Scientist: The target is a Rieske domain-containing protein from Desulfobulbales: MSTKFSRRSLLAWLGGLALALPLFRFIGFKVPRKPIYIEIHKSAPTNGVIVNSNFILFDKDDSCWALSRKCTHLGCKLNYLEEMDILECPCHQSKFNSTTGAVIEGPAKKPLQFYTVEKRDNDPLYVVTI

The starting nanobody, numbered sequentially, is: EVQLVESGGGLVQAGGSLRLSCVASGIISSNYALAWYRQPPGNERDWVATIFGKRKVYADSVKGRFTVSRDNAKNTLYLQMNSLEPEDTATYYCWDQNNPIWGQGTLVTVSS

Predicted starting complex, target first:
């Protein structure tokens, strides 16, 4: 223990910490989110659509995709309107393209989140990653 | 996380062609939707085209003129724009479902 802390050394350490604290508040700290896998144990009906509480799964035209049901305006749960082939928010009637998640009509301005879908030959017939 | 950088914009005469590129910093997959959007001056951002797996879909205003494609070996999304019209003038943005942060975009100006 040959190191002696001086008053100047302590003030320098405190000054350095004081400068670092505001920078720490500006640095975004993101914790990696573990993926959640949702198993679907049924095939899509004739219209190619499976409605789940968190997403709507489409199995059409040799393609398979899923869109979040969370409206990008205020988070209301979206409904699928089969006749118009759109997703619609019941709260403020934002409309979204069912193939791309793109906004057709506001007040929402951001597209819907896609979820990865694995289509399988055996049960579970679909695995959705959210 | 994947970051996207758009390029290839510029000034072009009506009837001309331009190819936009969007380079991803991470691995892109056929299981992620990739898209082009555009924001005309003074207007809201509009959807242009999406590629998801083998599926390619286009806004009605660009069907037959624009082609979206990707090169997985280069982690690059492309938008080939043909028969350009002054109404195509906008800042063009790429979008990755897995990391939906908008970048600076690339400006396309189509003169009469």
């Amino acid at each position: 223990m040959s190191t002696k802390f001086s008053r100047r050394s302590l003030l320098a350490w405190l000054g350095g910490l004081a400068l670092a604290l505001p920078l720490f508040r500006f640095i975004g700290f993101k914790v990696p989110r573990k993926p959640i896998y949702i198993e679907i144990h049924k095939s899509a009906p004739t219209n190619g659509v499976i409605v789940n509480s968190n997403f709507i799964l489409f199995d059409k035209d040799d393609s398979c995709w899923a869109l979040s049901r969370k409206c990008t305006h205020l988070g209301c749960k979206l409904n699928y309107l089969e006749e118009m082939d759109i997703l619609e928010c019941p709260c403020h009637q934002s409309k979204f393209n069912s193939t791309t998640g793109a906004v057709i009509e506001g007040p929402a301005k951001k597209p819907l989140q896609f979820y990865t879908v694995e289509k399988r030959d055996n049960d579970p017939l679909y695995v959705v990653t959210i | 996380e994947v970051q996207l950088v758009e390029s290839g914009g510029g000034l072009v005469q009506a009837g001309g062609s331009l190819r936009l590129s969007c380079v991803a910093s991470g691995i892109i997959s056929s299981n992620y939707a990739l898209a082009w959007y555009r924001q005309p001056p003074g207007n809201e951002r509009d959807w242009v085209a999406t590629i998801f797996g083998k599926r390619k879909v286009y806004a009605d205003s660009v069907k037959g003129r624009f082609t979206v494609s990707r090169d997985n070996a280069k982690n690059t999304l492309y938008l080939q724009m043909n028969s350009l019209e002054p109404e195509d003038t906008a800042t063009y943005y790429c979008w990755d479902q897995n990391n939906p942060i908008w970048g600076q975009g690339t400006l396309v100006t189509v003169s009469s």

Colleague: All structures and binding outcomes here are computed, not measured.

Scientist: What does R55S do in the binder's CDR2?

Colleague: The starting design has no reliable pose, so R55's partners are unknown. The variant is predicted to bind more weakly and is dropped. Its placement is also uncertain, leaving no structural explanation.

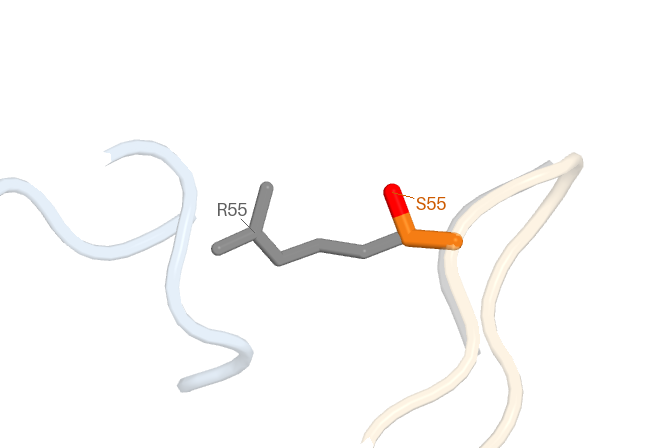
R55S, with the old binder overlaid on the new pose: old side chain gray, new orange, and target residues blue, though none is close enough to appear here. Throughout, dashed lines are the polar contacts of just the one model drawn; the text counts only contacts that most of the models share.

Scientist: And P100N, in CDR3?

Colleague: P100's contacts are likewise unknown. Predicted affinity increases greatly, making this the current lead. N100 has no consistent target partner, so the benefit may come from freeing the loop of proline's backbone constraint.

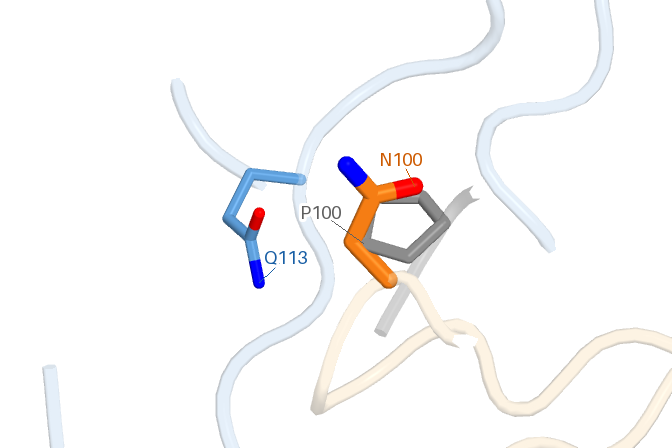
P100N beside target Q113.

Scientist: What about S29P, in CDR1?

Colleague: S29 makes no lasting contact with the target. The swap is computed to be highly favorable and is kept. P29 makes none either, but binder N31 now rests against target T116. Proline may steady a useful loop shape.

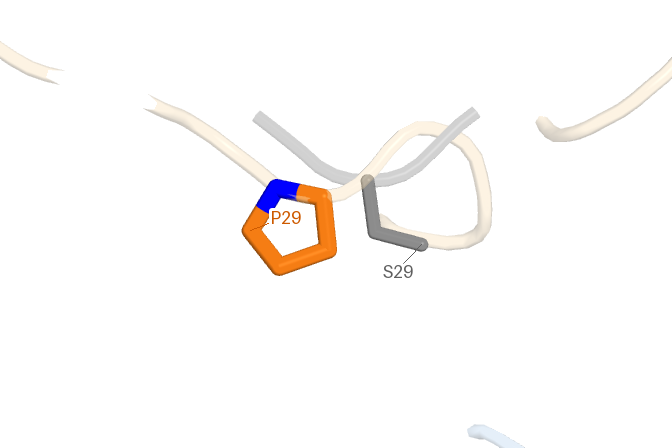
S29P, with no target residue near enough to draw.

Scientist: How does Q97Y fare in CDR3?

Colleague: Q97 hydrogen-bonds to the backbone of target T100 and L112 and lies against target F114. With tyrosine, predicted affinity decreases sharply, so glutamine stays. No dependable pose remains, suggesting that the bulky ring does not fit there.

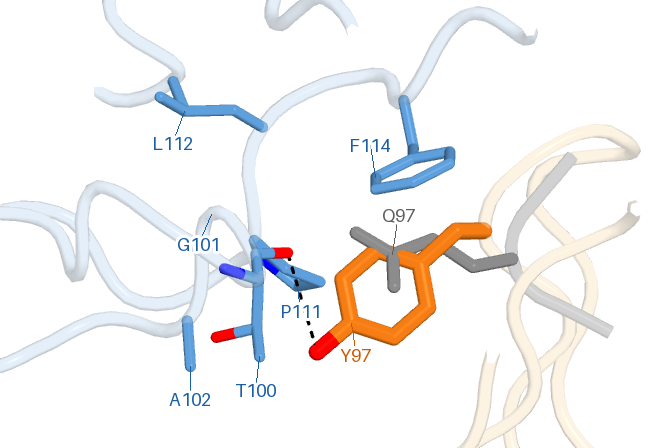
Q97Y among target T100, P111, L112 and F114.

Scientist: What happens with F52V, in CDR2?

Colleague: F52 touches target W65, T99 and F114. The variant is predicted to bind much more weakly and is set aside. Valine reaches only F114, and binder N31 loses target T116, although binder R55 gains packing and a hydrogen bond with target T99. Valine is probably too short to span both target aromatics.

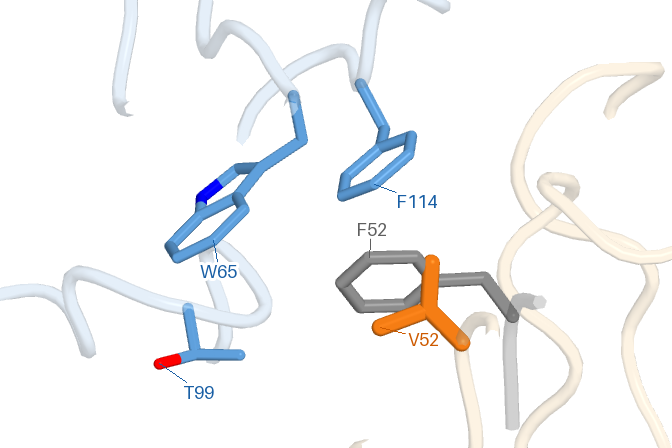
F52V with target W65, T99 and F114.

Scientist: Suppose K56L in CDR2 comes together with Q97G?

Colleague: K56 has no regular partner, while Q97 holds target T100, L112 and F114. The pair is computed to be favorable, and both swaps join the current lead. L56 stays out of steady contact, while G97 forms a backbone-to-backbone hydrogen bond with F114. Binder Y37 and W102 gain target P111 and binder W95 gains F114, though binder N31 leaves target T116. Removing the side chain may let those aromatics settle closer, but this round cannot apportion the credit.

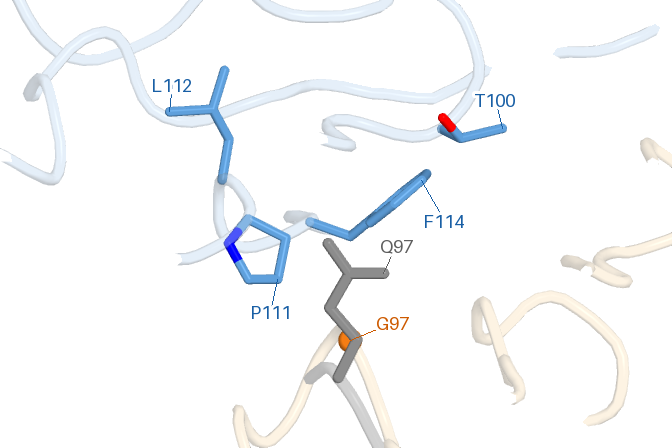
Q97G with target T100, P111, L112 and F114.

Scientist: What about G97Q with N100G, both in CDR3?

Colleague: G97 bonds to target F114's backbone, and N100 by now touches target Q113. Predicted affinity decreases, so neither swap is kept. Q97 recovers its earlier contacts, and G100 lets go of Q113. Binder N31 and V57 gain target T116 and T99 respectively, but binder Y37 loses target P111, and binder W95 and N98 lose F114. Glutamine may displace that packing, though either swap could contribute.

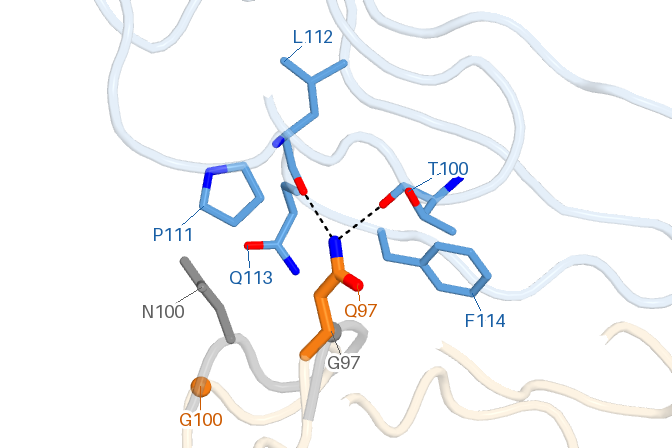
G97Q and N100G with target T100, P111, L112, Q113 and F114.

Scientist: And G97D alone?

Colleague: Again glycine starts with its backbone bond to target F114. Aspartate is computed to be strongly unfavorable and is discarded. The binder can no longer be placed reliably, perhaps because a charged side chain is costly to bury in so tight a space.

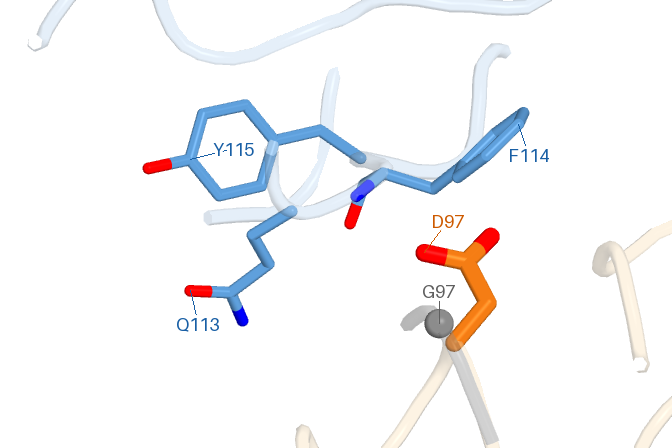
G97D overlaid on the earlier design's pose, beside target Q113, F114 and Y115.

Scientist: How about A33S in CDR1 together with G97T?

Colleague: Both old residues meet target F114, A33 by packing and G97 through its backbone. This design is predicted to bind far more weakly, so the current lead stands. S33 and T97 both touch F114, and T97's backbone bonds to target Q113, but the backbone bond to F114 is gone and binder W95 loses that residue too. Crowding by threonine is plausible, although serine's share is unknown.

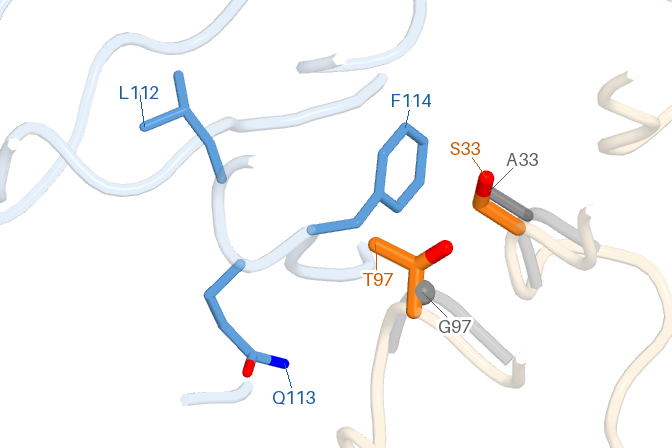
A33S and G97T with target L112, Q113 and F114.

Scientist: What does Y32N do in CDR1?

Colleague: Y32 leans on target T116. Predicted affinity is essentially unchanged, and tyrosine stays. N32 only grazes T116, and binder F52 loses target F114. The large ring at binder position 32 appears dispensable.

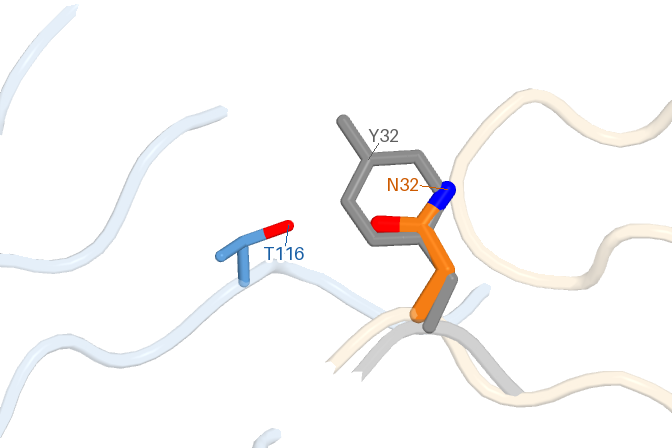
Y32N beside target T116.

Scientist: And R55T with V57P, in CDR2?

Colleague: R55 forms a salt bridge with target D61 and lies against target S63 and W65, while V57 touches target T100. The pair is computed to be roughly neutral and is not adopted. T55 hydrogen-bonds to S63, and P57 still meets T100. The salt bridge seems replaceable, at least in this combination.

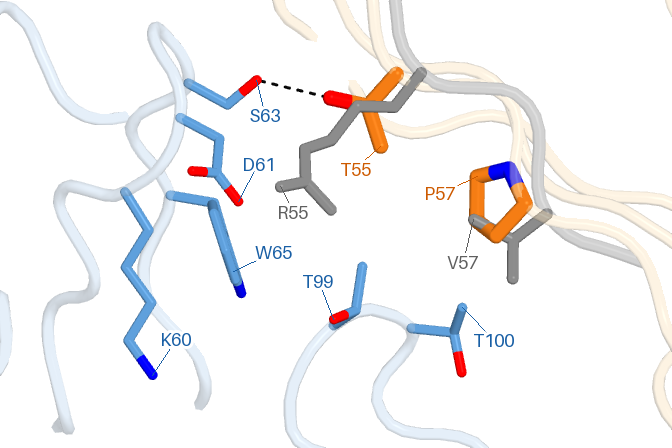
R55T and V57P with target D61, S63, W65 and T100.

Scientist: What comes of F52L?

Colleague: F52 spans target W65, T99 and F114. The leucine variant is predicted to bind about as tightly, so the current lead is unchanged. L52 gives up T99 but retains both aromatics. Valine, in an earlier design, missed W65, which suggests that hydrophobic reach matters more than having a ring.

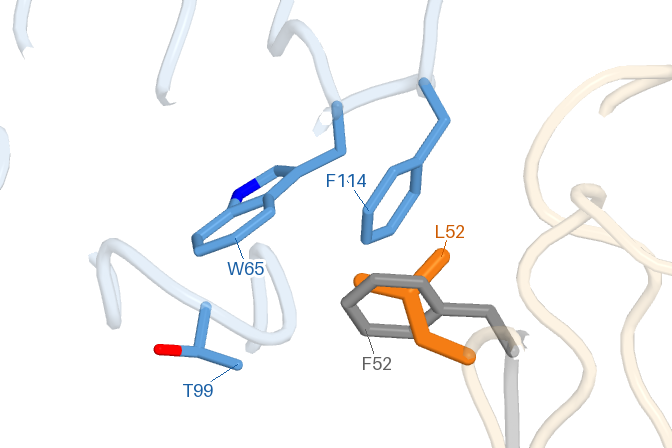
F52L with target W65, T99 and F114.

Scientist: And R55K?

Colleague: Arginine pairs with target D61 and touches target S63 and W65. Predicted affinity holds level, and R55 remains. Lysine preserves those contacts and adds target T99, so one long, positive side chain can probably stand in for the other.

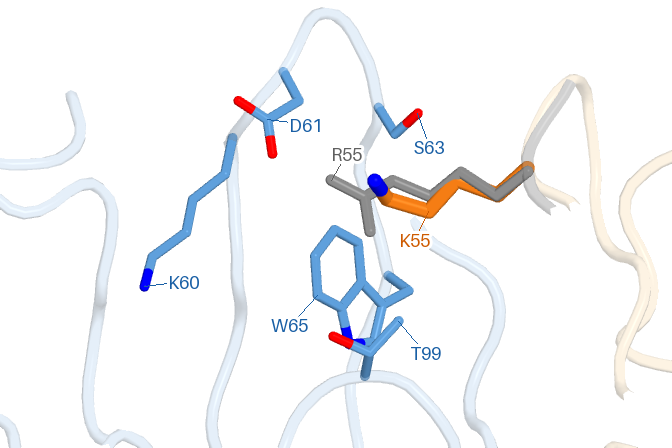
R55K with target D61, S63, W65 and T99.

Scientist: How does T50I fare in CDR2?

Colleague: T50 sits against target T100. The swap makes little difference to predicted binding and is left out. I50 touches both T100 and target F114, and binder N31 regains target T116, but binder F52 loses target T99. The gains and losses may cancel.

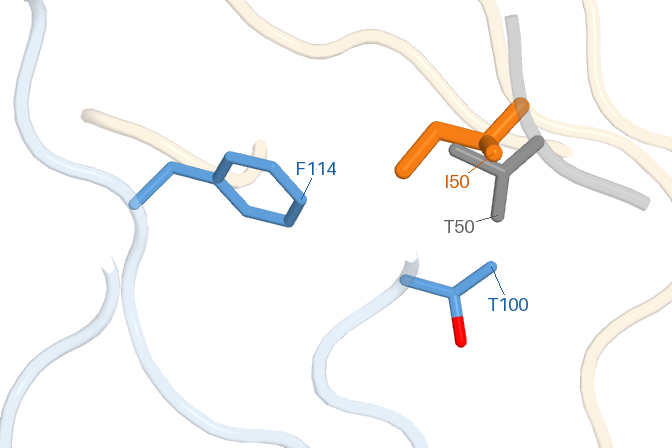
T50I with target T100 and F114.

Scientist: What about G97S?

Colleague: Glycine's contact is its backbone bond with target F114. Predicted affinity decreases steeply, so G97 stays. Serine keeps that bond and touches F114 itself, while binder W95 loses F114, as in the paired rounds with glutamine and threonine. Even a small side chain seems to obstruct the tryptophan's packing.

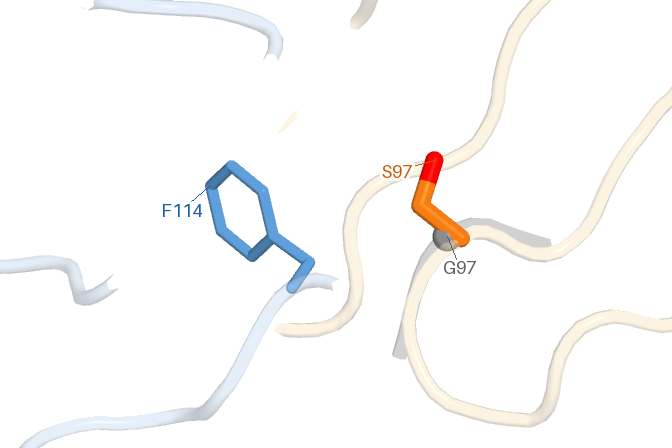
G97S beside target F114.

Scientist: And N98T, in CDR3?

Colleague: N98 hydrogen-bonds through its backbone to target Q113 and rests on target F114. Computed binding is about the same, and the swap is not carried forward. T98 loses the packing but keeps the bond, which presumably depends little on the side chain.

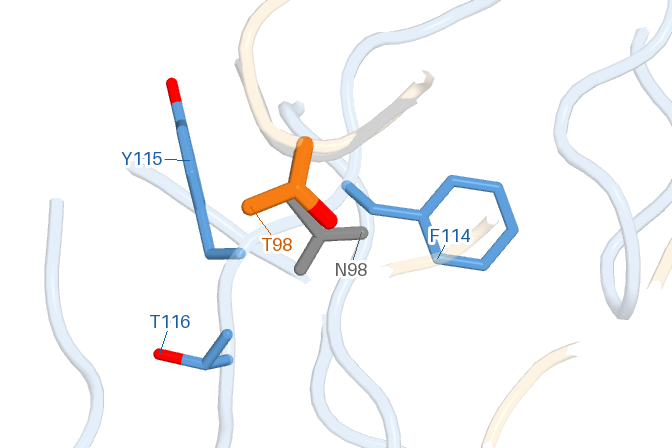
N98T with target F114, Y115 and T116.

Scientist: Which design comes out best overall?

Colleague: The one carrying S29P, K56L, Q97G and P100N. It has a confidently modelled interface and is predicted to bind much more tightly than the start.

Its sequence is: EVQLVESGGGLVQAGGSLRLSCVASGIIPSNYALAWYRQPPGNERDWVATIFGKRLVYADSVKGRFTVSRDNAKNTLYLQMNSLEPEDTATYYCWDGNNNIWGQGTLVTVSS

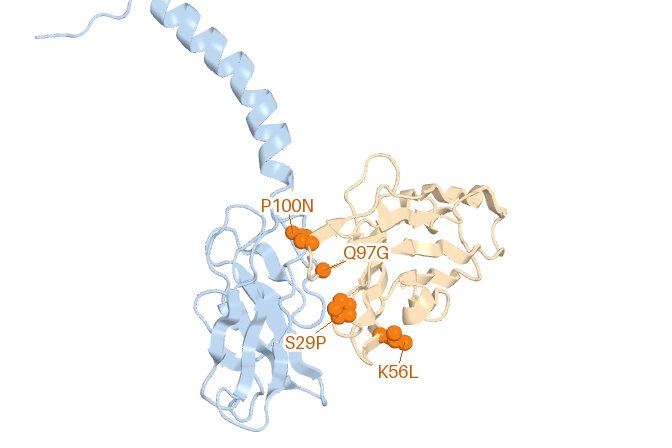
The whole final complex, target pale blue and binder pale orange, with side chains that differ from the start as orange spheres.

Scientist: So what does this target want from a binder?

Colleague: The predictions favor close, largely hydrophobic packing around target F114 and P111. Binder A33, F52, W95 and N98 surround F114, while binder Y37, W95 and W102 cover P111. Glycine is preferred at binder position 97, where it bonds to F114's backbone and apparently leaves room for W95. Position 52 calls for a hydrophobic side chain long enough to reach target W65, such as phenylalanine or leucine.

In the binder's framework, W47 meets target T100 and A102, and E44 forms a salt bridge with target K109, though no swap tests either. The predictions also favor proline at binder position 29 and asparagine over proline at 100, possibly for loop shape. Binder positions 32, 50 and 98 tolerate the replacements tried, and 55 accepts lysine, or threonine alongside P57, though serine there is unfavorable in the starting design. Above all, the predictions argue against shortening binder position 52 to valine or putting a side chain back at 97.